What makes an antibody Fv bind LAMTOR5 better, substitution by substitution

The target here is late endosomal/lysosomal adaptor and MAPK and MTOR activator 5 (LAMTOR5) from Galdieria, possibly just one domain of it. In its better-known relatives, this protein is part of the Ragulator complex, which helps switch on mTORC1 at the lysosome.

Target sequence: MENSIAKVLEQLANEPKVKGFLVTDWEGLCIASRGVAPSQSAGWITSLAEASLMLRKDMKTENKDPPFIQVDLDKYVVAVRPMESVILAVYRETDGKQ

The binder is an antibody Fv, a VH paired with a VL. I mark heavy-chain residues H: and light-chain residues L:, and anything without a prefix is called a target residue. Numbering simply runs along each chain as shown.

Starting design, VH then VL: VH: QVQLQQPGTDLVKPGASVKLSCKASGYTYTLYAVHWVKQRPGQGLEWIGNILMPLGVANQNEKFKNKATLTVDKSSSTAYMHLSSLTSEDSAVYYCAIIGSKDHYWGQGTTLTVSS VL: DIVMTQSQKFMSTSVGDRVSVTCKASQNVGKKVAWYQQKPGQSPKALIYSASNRYSGVPDRFTGSGSGTDFTLTISDVQSEDLTEYFCEQLFSWPYTFGGGTKLEIK

Here is the predicted structure of the unmutated complex.
């Protein structure tokens, strides 16, 4: 489990549009941040992840994949991926076509 | 048992460099941050920075950008802090810690003495 | 940087009393505040996370409260081992910052 997030973070280092990431625990404490991802956003990232799990729970879906959240912001798209022990947020630069 | 092992003391000359170690054992998560904290005698605590184990992603207090460099040894679960150009202002106890929301562990600290 | 201010460096109290240690942040940090105890010659021991939650093994007489900029650690029924130093820390954003500390002394 922890090995899979380490592999994801290593792969992100090779993606040219990735401009930052944030890893937070489920209490909203920032574990790591890099690049454009501000450490103070950890609480907001956690809130998004918690809401997505509650929405999934209410729907009783058979899909066991974690919810995936994407927030389109001006210069960046922020992809939030809940995981077992942590939450990963990836900040990707857009191509300017909004 | 989670333990953060630090050497107890180190004595160095002004102008030298030192590499302080913090070895984590017994911790079951493989992705966690090790924090470094400075405490001068009779003074408060200063956060130097942290580093993500095992990947080596570091975040540092700007105050220490030219003093401290944080690294990891992935194979031994050991975090390192390299302190350069030592002066008497660097004499302090240096703690490593895992500061999680529900988990907290502190090393016993390394007392660094910079003496001419 | 977010400044954490503990305005009282020393406080006098007696065993059995109720005492409150305060901490003020220079900006809104939500509930991202921890409280630590440090005895002489020892490393800090975490007491409270997220402003009001006790770490496992911390006695019930320690309670944390507050949000935003004003935070309080309250010790009810003070014991002799509690007569030591307490620090707050904000964990809202890098760099993390500590208060200057408050030392509880016997009256």
């Amino acid at each position: 489990m922890e090995n899979s997030i380490a592999k994801v973070l290593e792969q992100l280092a090779n993606e040219p549009k990735v401009k930052g990431f944030l890893v937070t625990d489920w209490e909203g404490l920032c574990i790591a941040s890099r690049g454009v991802a501000p450490s103070q956003s950890a609480g907001w990232i956690t809130s998004l992840a918690e809401a997505s799990l509650m929405l999934r729970k209410d729907m009783k879906t058979e899909n066991k994949d974690p919810p995936f959240i994407q927030v389109d912001l001006d210069k960046y798209v922020v992809a939030v991926r809940p995981m077992e022990s942590v939450i990963l947020a990836v900040y990707r630069e857009t191509d300017g076509k909004q | 048992q989670v333990q953060l092992q630090q050497p107890g003391t180190d004595l160095v000359k002004p102008g030298a460099s030192v590499k302080l170690s913090c070895k984590a054992s017994g911790y079951t998560y493989t992705l966690y941050a090790v924090h470094w904290v400075k405490q001068r005698p009779g003074q408060g605590l200063e956060w130097i920075g942290n580093i993500l184990m095992p990947l080596g992603v570091a975040n540092q207090n700007e105050k220490f950008k030219n003093k401290a460099t944080l690294t990891v040894d992935k194979s031994s679960s050991t975090a390192y802090m390299h302190l350069s150009s030592l002066t008497s202002e660097d004499s302090a106890v240096y703690y490593c810690a895992i500061i999680g929301s529900k988990d907290h562990y502190w090393g016993q600290g390394t007392t660094l003495t910079v003496s001419s | 940087d977010i400044v954490m201010t503990q305005s009282q460096k020393f406080m006098s109290t007696s065993v059995g009393d109720r005492v409150s240690v305060t901490c003020k942040a220079s900006q809104n940090v939500g509930k991202k505040v921890a409280w630590y105890q440090q005895k002489p010659g020892q490393s800090p021991k975490a007491l409270i996370y997220s402003a009001s939650n006790r770490y496992s093994g911390v006695p019930d007489r320690f309670t944390g409260s507050g949000s935003g900029t004003d935070f309080t650690l309250t010790i009810s029924d003070v014991q002799s081992e509690d007569l030591t130093e307490y620090f707050c820390e904000q964990l809202f954003s890098w760099p993390y910052t500590f208060g200057g500390g408050t030392k509880l002394e016997i009256k």

All structures and all binding outcomes below are computed, and nothing here has been measured.

In the starting model, the heavy chain covers a mostly greasy area. H:Leu31 in CDR-H1 rests against target Ile5, H:Leu52 in CDR-H2 against target Ala32, and H:Leu55 against target Ala6, Leu9 and Glu10. H:Val57 sits by target Phe21 and Arg34, while H:Asn59 hydrogen-bonds to the backbone of target Ser33. Around the target's acidic loop, H:Ser101 in CDR-H3 hydrogen-bonds to target Asp25 and touches target Glu27, and H:Lys102 forms a salt bridge with Glu27. Another salt bridge joins framework H:Lys74 to target Glu10. On the light chain, L:Lys32 in CDR-L1 hydrogen-bonds to the backbone of target Gly28. In CDR-L3, L:Leu91 covers target Leu29, L:Phe92 and L:Ser93 lie against target Gln40, and L:Trp94 reaches target Cys30 and Ser39.

Each round makes one or two substitutions in the template, meaning the best-scoring design so far. If the new version scores better, it becomes the template; otherwise the template stays put. Try guessing each result from the substitution alone.

Round 1 is H:Ser101Ala + L:Leu91Thr, and it scores level with the template, which therefore stays as it is. H:Ser101 starts with its hydrogen bond to target Asp25 and its contact with Glu27; the alanine has no hydroxyl to offer and ends up against target Trp26 instead. L:Leu91 trades its greasy contact with target Leu29 for a hydrogen bond from threonine to target Glu27. The whole binder also settles into a different modelled pose, so this result says little about either position by itself.

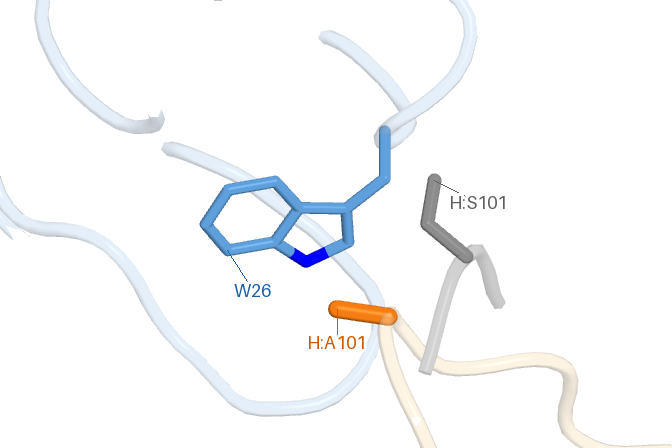
H:Ser101Ala near target Trp26, with the old binder laid onto the new pose; the old side chain is gray, the new one orange and the target residue blue. The close-ups each come from a single predicted structure, whose polar contacts are dashed; a bond that most other predictions lack is treated as absent in the text.

Round 2 is H:Leu55Val + L:Tyr96Phe, and it scores above the template, so both substitutions are carried forward. H:Val55 keeps the contacts with target Ala6 and Leu9 but drops the one with Glu10. L:Tyr96 in CDR-L3 has only a marginal contact with target Leu29 and Cys30, whereas phenylalanine sits firmly against Leu29. Elsewhere, H:Asn50 gains a hydrogen bond to the backbone of target Ile31 and H:Asn59 gains one to the Ser33 side chain, while L:Lys32 loses its bond to the Gly28 backbone. Losing tyrosine's hydroxyl plausibly suits a leucine neighbor, but the two changes come together and the gain can't be assigned to either.

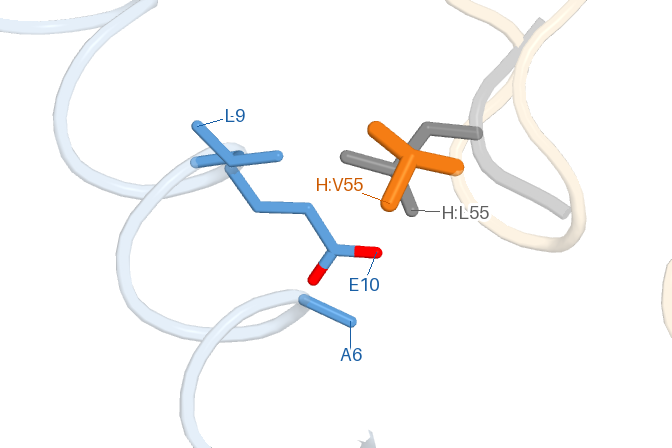
H:Leu55Val with target Ala6, Leu9 and Glu10.

Round 3 is H:Leu31Met, and here the modelled interaction gets weaker, so the template keeps its leucine. On paper the methionine does more: it still touches target Ile5 and adds Val86. L:Lys32 also regains its hydrogen bond to the Gly28 backbone, but H:Asn59 loses its bond to the Ser33 side chain. One possible reason for the drop is that methionine's more flexible chain pays more to be held in place. The contacts alone don't settle it.

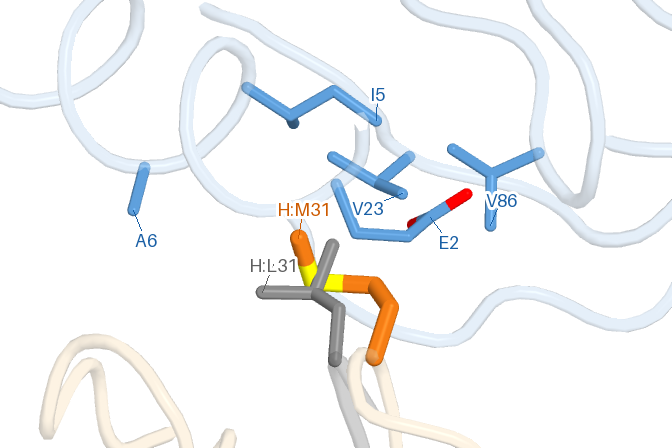
H:Leu31Met with target Glu2, Ile5, Ala6, Val23 and Val86.

Round 4 is H:Asn50Ser, for which the predicted effect is negative; asparagine remains in the template. H:Asn50, in CDR-H2, hydrogen-bonds to the backbone of target Ile31. Serine is shorter and is left with only a glancing contact there. The hydrogen bonds from H:Asn59 and L:Trp94 to the target Ser33 side chain go too, although the tryptophan still rests against that serine. The likely reason is size: serine seems too small to make asparagine's bond.

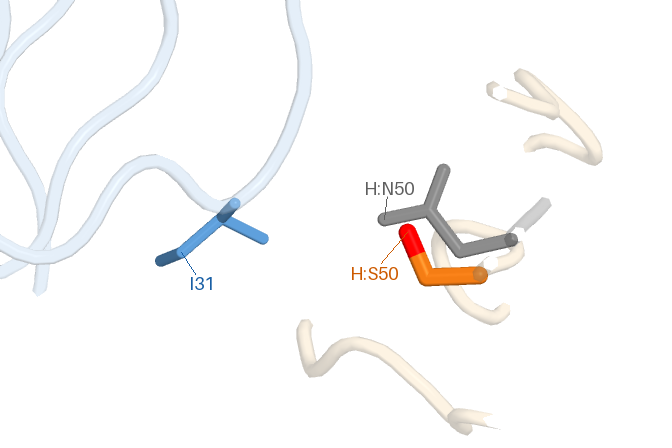
H:Asn50Ser with target Ile31.

Round 5 is L:Lys32Gln, and it scores above the template, so glutamine is carried forward. In the current template the lysine hydrogen-bonds to the backbone of target Glu27 and lies against Gly28. Glutamine makes the same backbone bond but gives up the Gly28 contact. A fair inference is that a neutral side chain can serve this backbone without the cost of stripping water from a full charge. The contact list itself shows no gain that would explain the improvement.

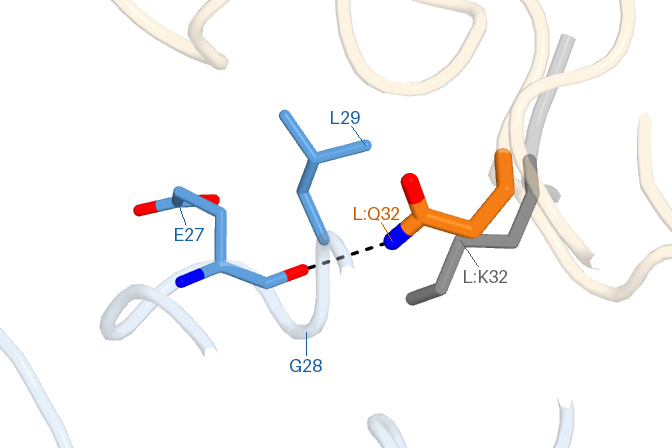
L:Lys32Gln with target Glu27, Gly28 and Leu29.

Round 6 is L:Leu91Asp, and it scores far below the template, which keeps its leucine. The aspartate still sits against target Leu29, so the contact survives on paper. However, L:Gln32 loses its bond to the Glu27 backbone and L:Trp94 loses its bond to the Ser33 side chain, keeping only a looser contact with that residue. The probable culprit is negative charge, placed against a greasy leucine in a neighborhood that already holds the target's own Glu27.

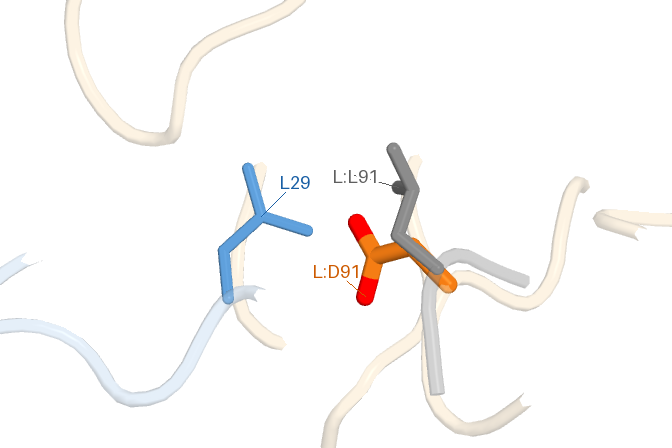
L:Leu91Asp with target Leu29.

Round 7 is H:Leu31Tyr + L:Phe92Asp, and the modelled interaction gets much weaker; neither change is kept. H:Tyr31 holds on to target Ile5 and even adds a hydrogen bond to its backbone. L:Asp92, by contrast, has only a faint contact with target Ser39 and Gln40, where phenylalanine lies squarely against Gln40. Swapping a large aromatic for a small charged group may well account for much of the loss, but the pair was never separated, so the tyrosine can't be cleared or blamed.

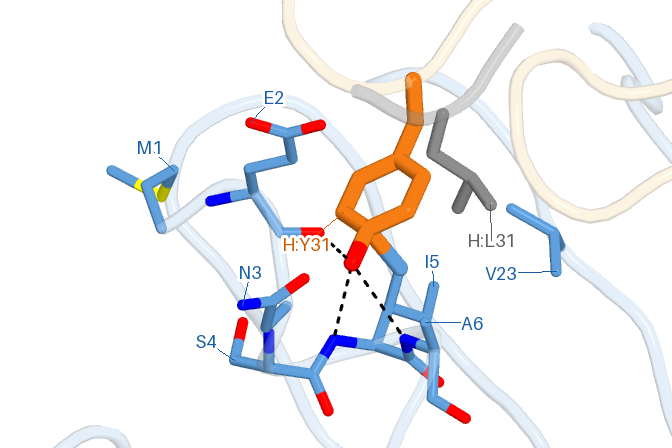
H:Leu31Tyr with target residues Met1 through Ala6 and Val23.

Round 8 is L:Ser93Tyr, and it lands far below the template, so serine stays. Both residues touch target Gln40, and no other contact is reported to change. The contacts therefore don't explain the fall. Size is the simplest suspect, since tyrosine is much bulkier than serine and may not fit well in this spot.

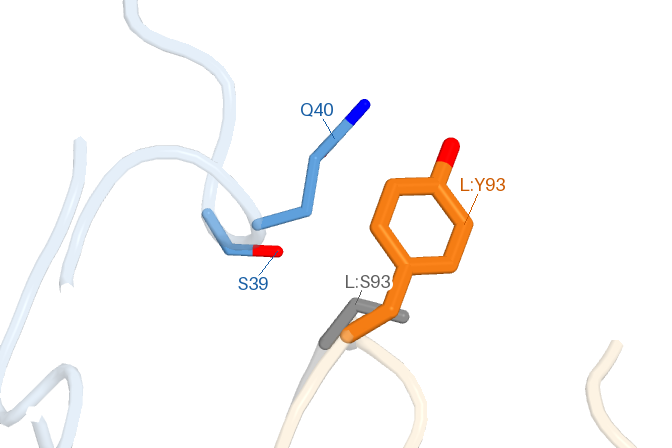
L:Ser93Tyr with target Ser39 and Gln40.

Round 9 is H:Ile99Asn, for which the predicted effect is strongly negative, and the template is unchanged. H:Ile99, in CDR-H3, has just a slight contact with target Leu29, and so does the asparagine. L:Tyr49 picks up a new contact with target Glu27, but that doesn't rescue the score. A polar amide is probably a poor replacement for a greasy side chain here, though the contact with the target is too small to show why the penalty is so large.

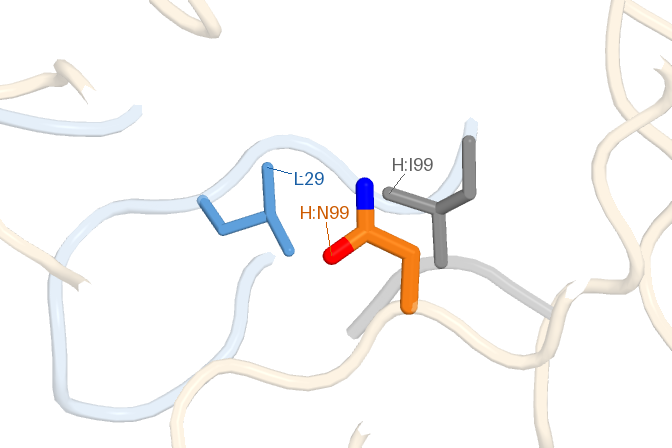
H:Ile99Asn with target Leu29.

Round 10 is H:Leu52Thr + H:Ile99Leu, and the score is practically unchanged, so the template stays. H:Thr52 still touches target Ala32, as leucine does, and H:Leu99 keeps the same slight contact with Leu29. H:Asn50 loses its hydrogen bond to the Ile31 backbone, yet the total doesn't move. With two substitutions at once, a loss at one site could be hiding a gain at the other.

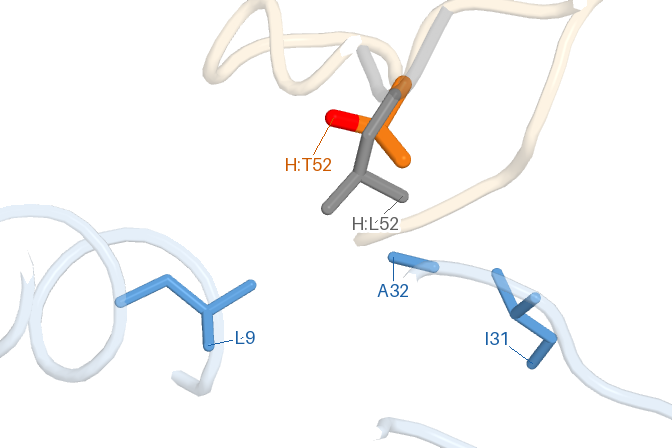
H:Leu52Thr with target Leu9, Ile31 and Ala32.

Round 11 is H:Ser101Thr, and it scores below the template, which retains serine. Threonine preserves both the hydrogen bond to target Asp25 and the contact with Glu27, and H:Leu31 additionally reaches Val86. By the contacts, then, this should be no worse. The one thing threonine adds is a methyl group, so mild crowding is a reasonable guess.

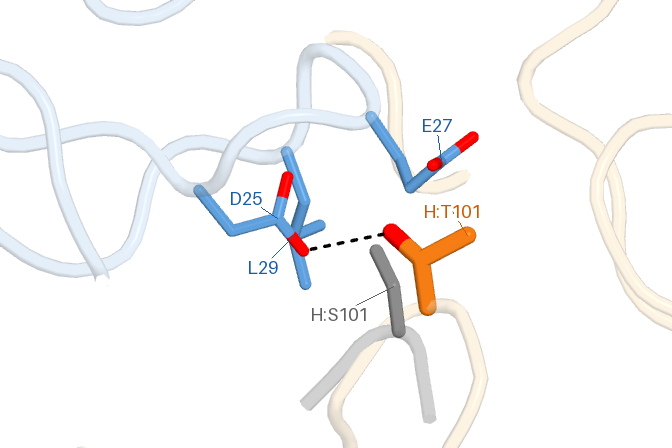
H:Ser101Thr with target Asp25, Glu27 and Leu29.

Round 12 is H:Leu52Phe, and the modelled interaction gets stronger, so phenylalanine joins the template. Where leucine touches only target Ala32, phenylalanine spans Leu9, Val23, Ile31 and Ala32. Next door, H:Tyr29 gains a hydrogen bond to target Ser85, and H:Leu31 now reaches Glu2 and Val86. The natural reading is that a larger aromatic side chain covers more of this greasy patch.

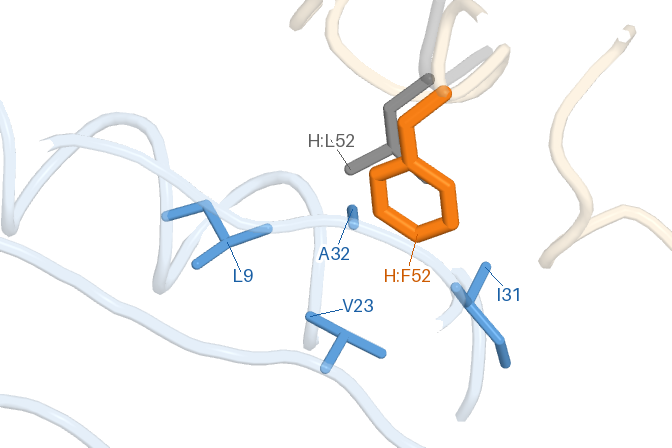
H:Leu52Phe with target Leu9, Val23, Ile31 and Ala32.

Round 13 is L:Leu91Lys, and it comes out even with the template, so leucine stays. The lysine still lies along target Leu29. Its long carbon chain can plausibly stand in for leucine there, and its positive charge is less of a problem than aspartate's negative one near Glu27.

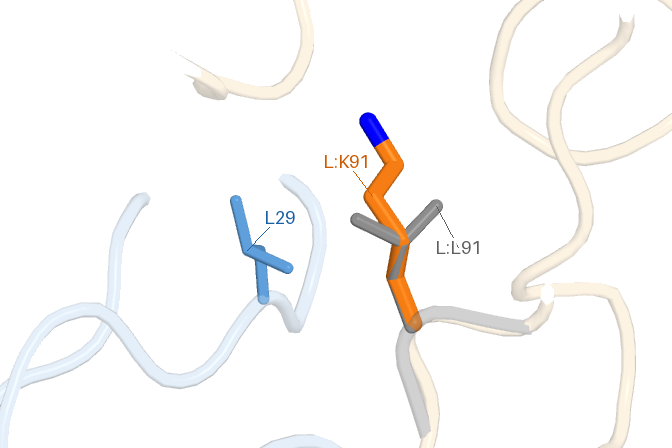
L:Leu91Lys with target Leu29.

Round 14 is H:Asn59Gln, and the predicted effect is close to nil; the template is not altered. That is instructive, because asparagine makes two hydrogen bonds to target Ser33, one to its backbone and one to its side chain, and glutamine keeps neither, only grazing the residue. These bonds look good in the model, but they seem to be worth little in the prediction, perhaps because polar groups that lose a partner here can turn to water.

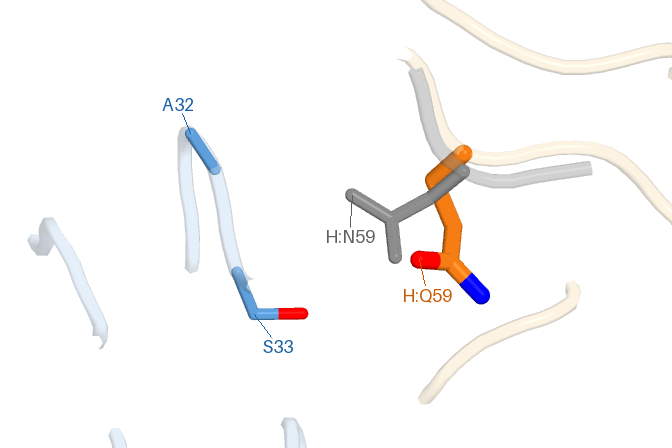
H:Asn59Gln with target Ala32 and Ser33.

Round 15 is H:Phe52Met, and it scores below the template, so phenylalanine is retained. Methionine still touches target Val23, Ile31 and Ala32 but loses Leu9. H:Tyr29 lets go of Ser85 altogether, and H:Leu31 loses Glu2. This fits the earlier gain at the position: methionine is greasy too, but it lacks the broad, rigid aromatic face.

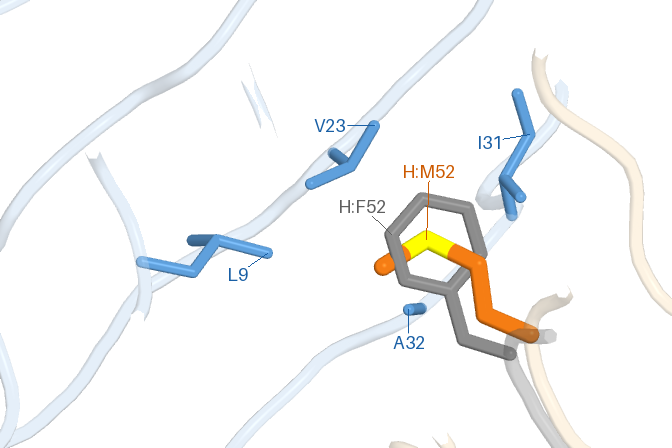
H:Phe52Met with target Leu9, Val23, Ile31 and Ala32.

The overall best is therefore the design from round 12, which carries H:Leu52Phe, H:Leu55Val, L:Lys32Gln and L:Tyr96Phe. It is predicted to bind far better than the starting design, and its modelled interface is a confident one.

Final design, VH then VL: VH: QVQLQQPGTDLVKPGASVKLSCKASGYTYTLYAVHWVKQRPGQGLEWIGNIFMPVGVANQNEKFKNKATLTVDKSSSTAYMHLSSLTSEDSAVYYCAIIGSKDHYWGQGTTLTVSS VL: DIVMTQSQKFMSTSVGDRVSVTCKASQNVGKQVAWYQQKPGQSPKALIYSASNRYSGVPDRFTGSGSGTDFTLTISDVQSEDLTEYFCEQLFSWPFTFGGGTKLEIK

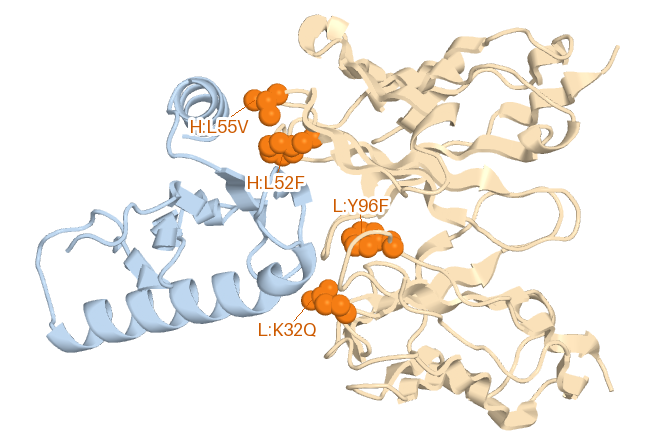
The whole final complex, with the target in pale blue, the binder in pale orange and the side chains that differ from the start shown as orange spheres.

So what does this target want from a binder? The predictions favor a greasy heavy-chain surface over target Ile5, Ala6, Leu9, Val23, Ile31 and Ala32. H:52 is the clearest position: a broad aromatic beats both leucine and methionine there. H:31 favors leucine over methionine, with tyrosine unresolved because it was only tried beside another change. Valine at H:55 and phenylalanine at L:96 belong to an improved pair, so each is a sensible choice rather than a proven one.

Polar positions need more care. H:50 favors asparagine, which can reach the Ile31 backbone, over the shorter serine. At H:59, asparagine and glutamine are interchangeable as far as the prediction goes, so a hydrogen bond in a model is no guarantee of a gain. H:101, facing target Asp25 and Glu27, prefers small serine to threonine, and alanine there remains unclear. At L:32, neutral glutamine is favored over lysine for meeting the Glu27 backbone.

Along the light chain, L:91 accepts leucine or lysine over target Leu29, but aspartate is heavily penalized. L:93 should stay small, as tyrosine costs a lot. L:92 is best left as phenylalanine, with the caution that aspartate was only tested in a pair. H:99 should stay greasy, since asparagine does badly even with little direct contact. In short, the predictions favor filling the greasy patch with a well-placed aromatic, using neutral polar groups to reach exposed backbone, and keeping negative charge away from the loop around target Glu27 and Leu29.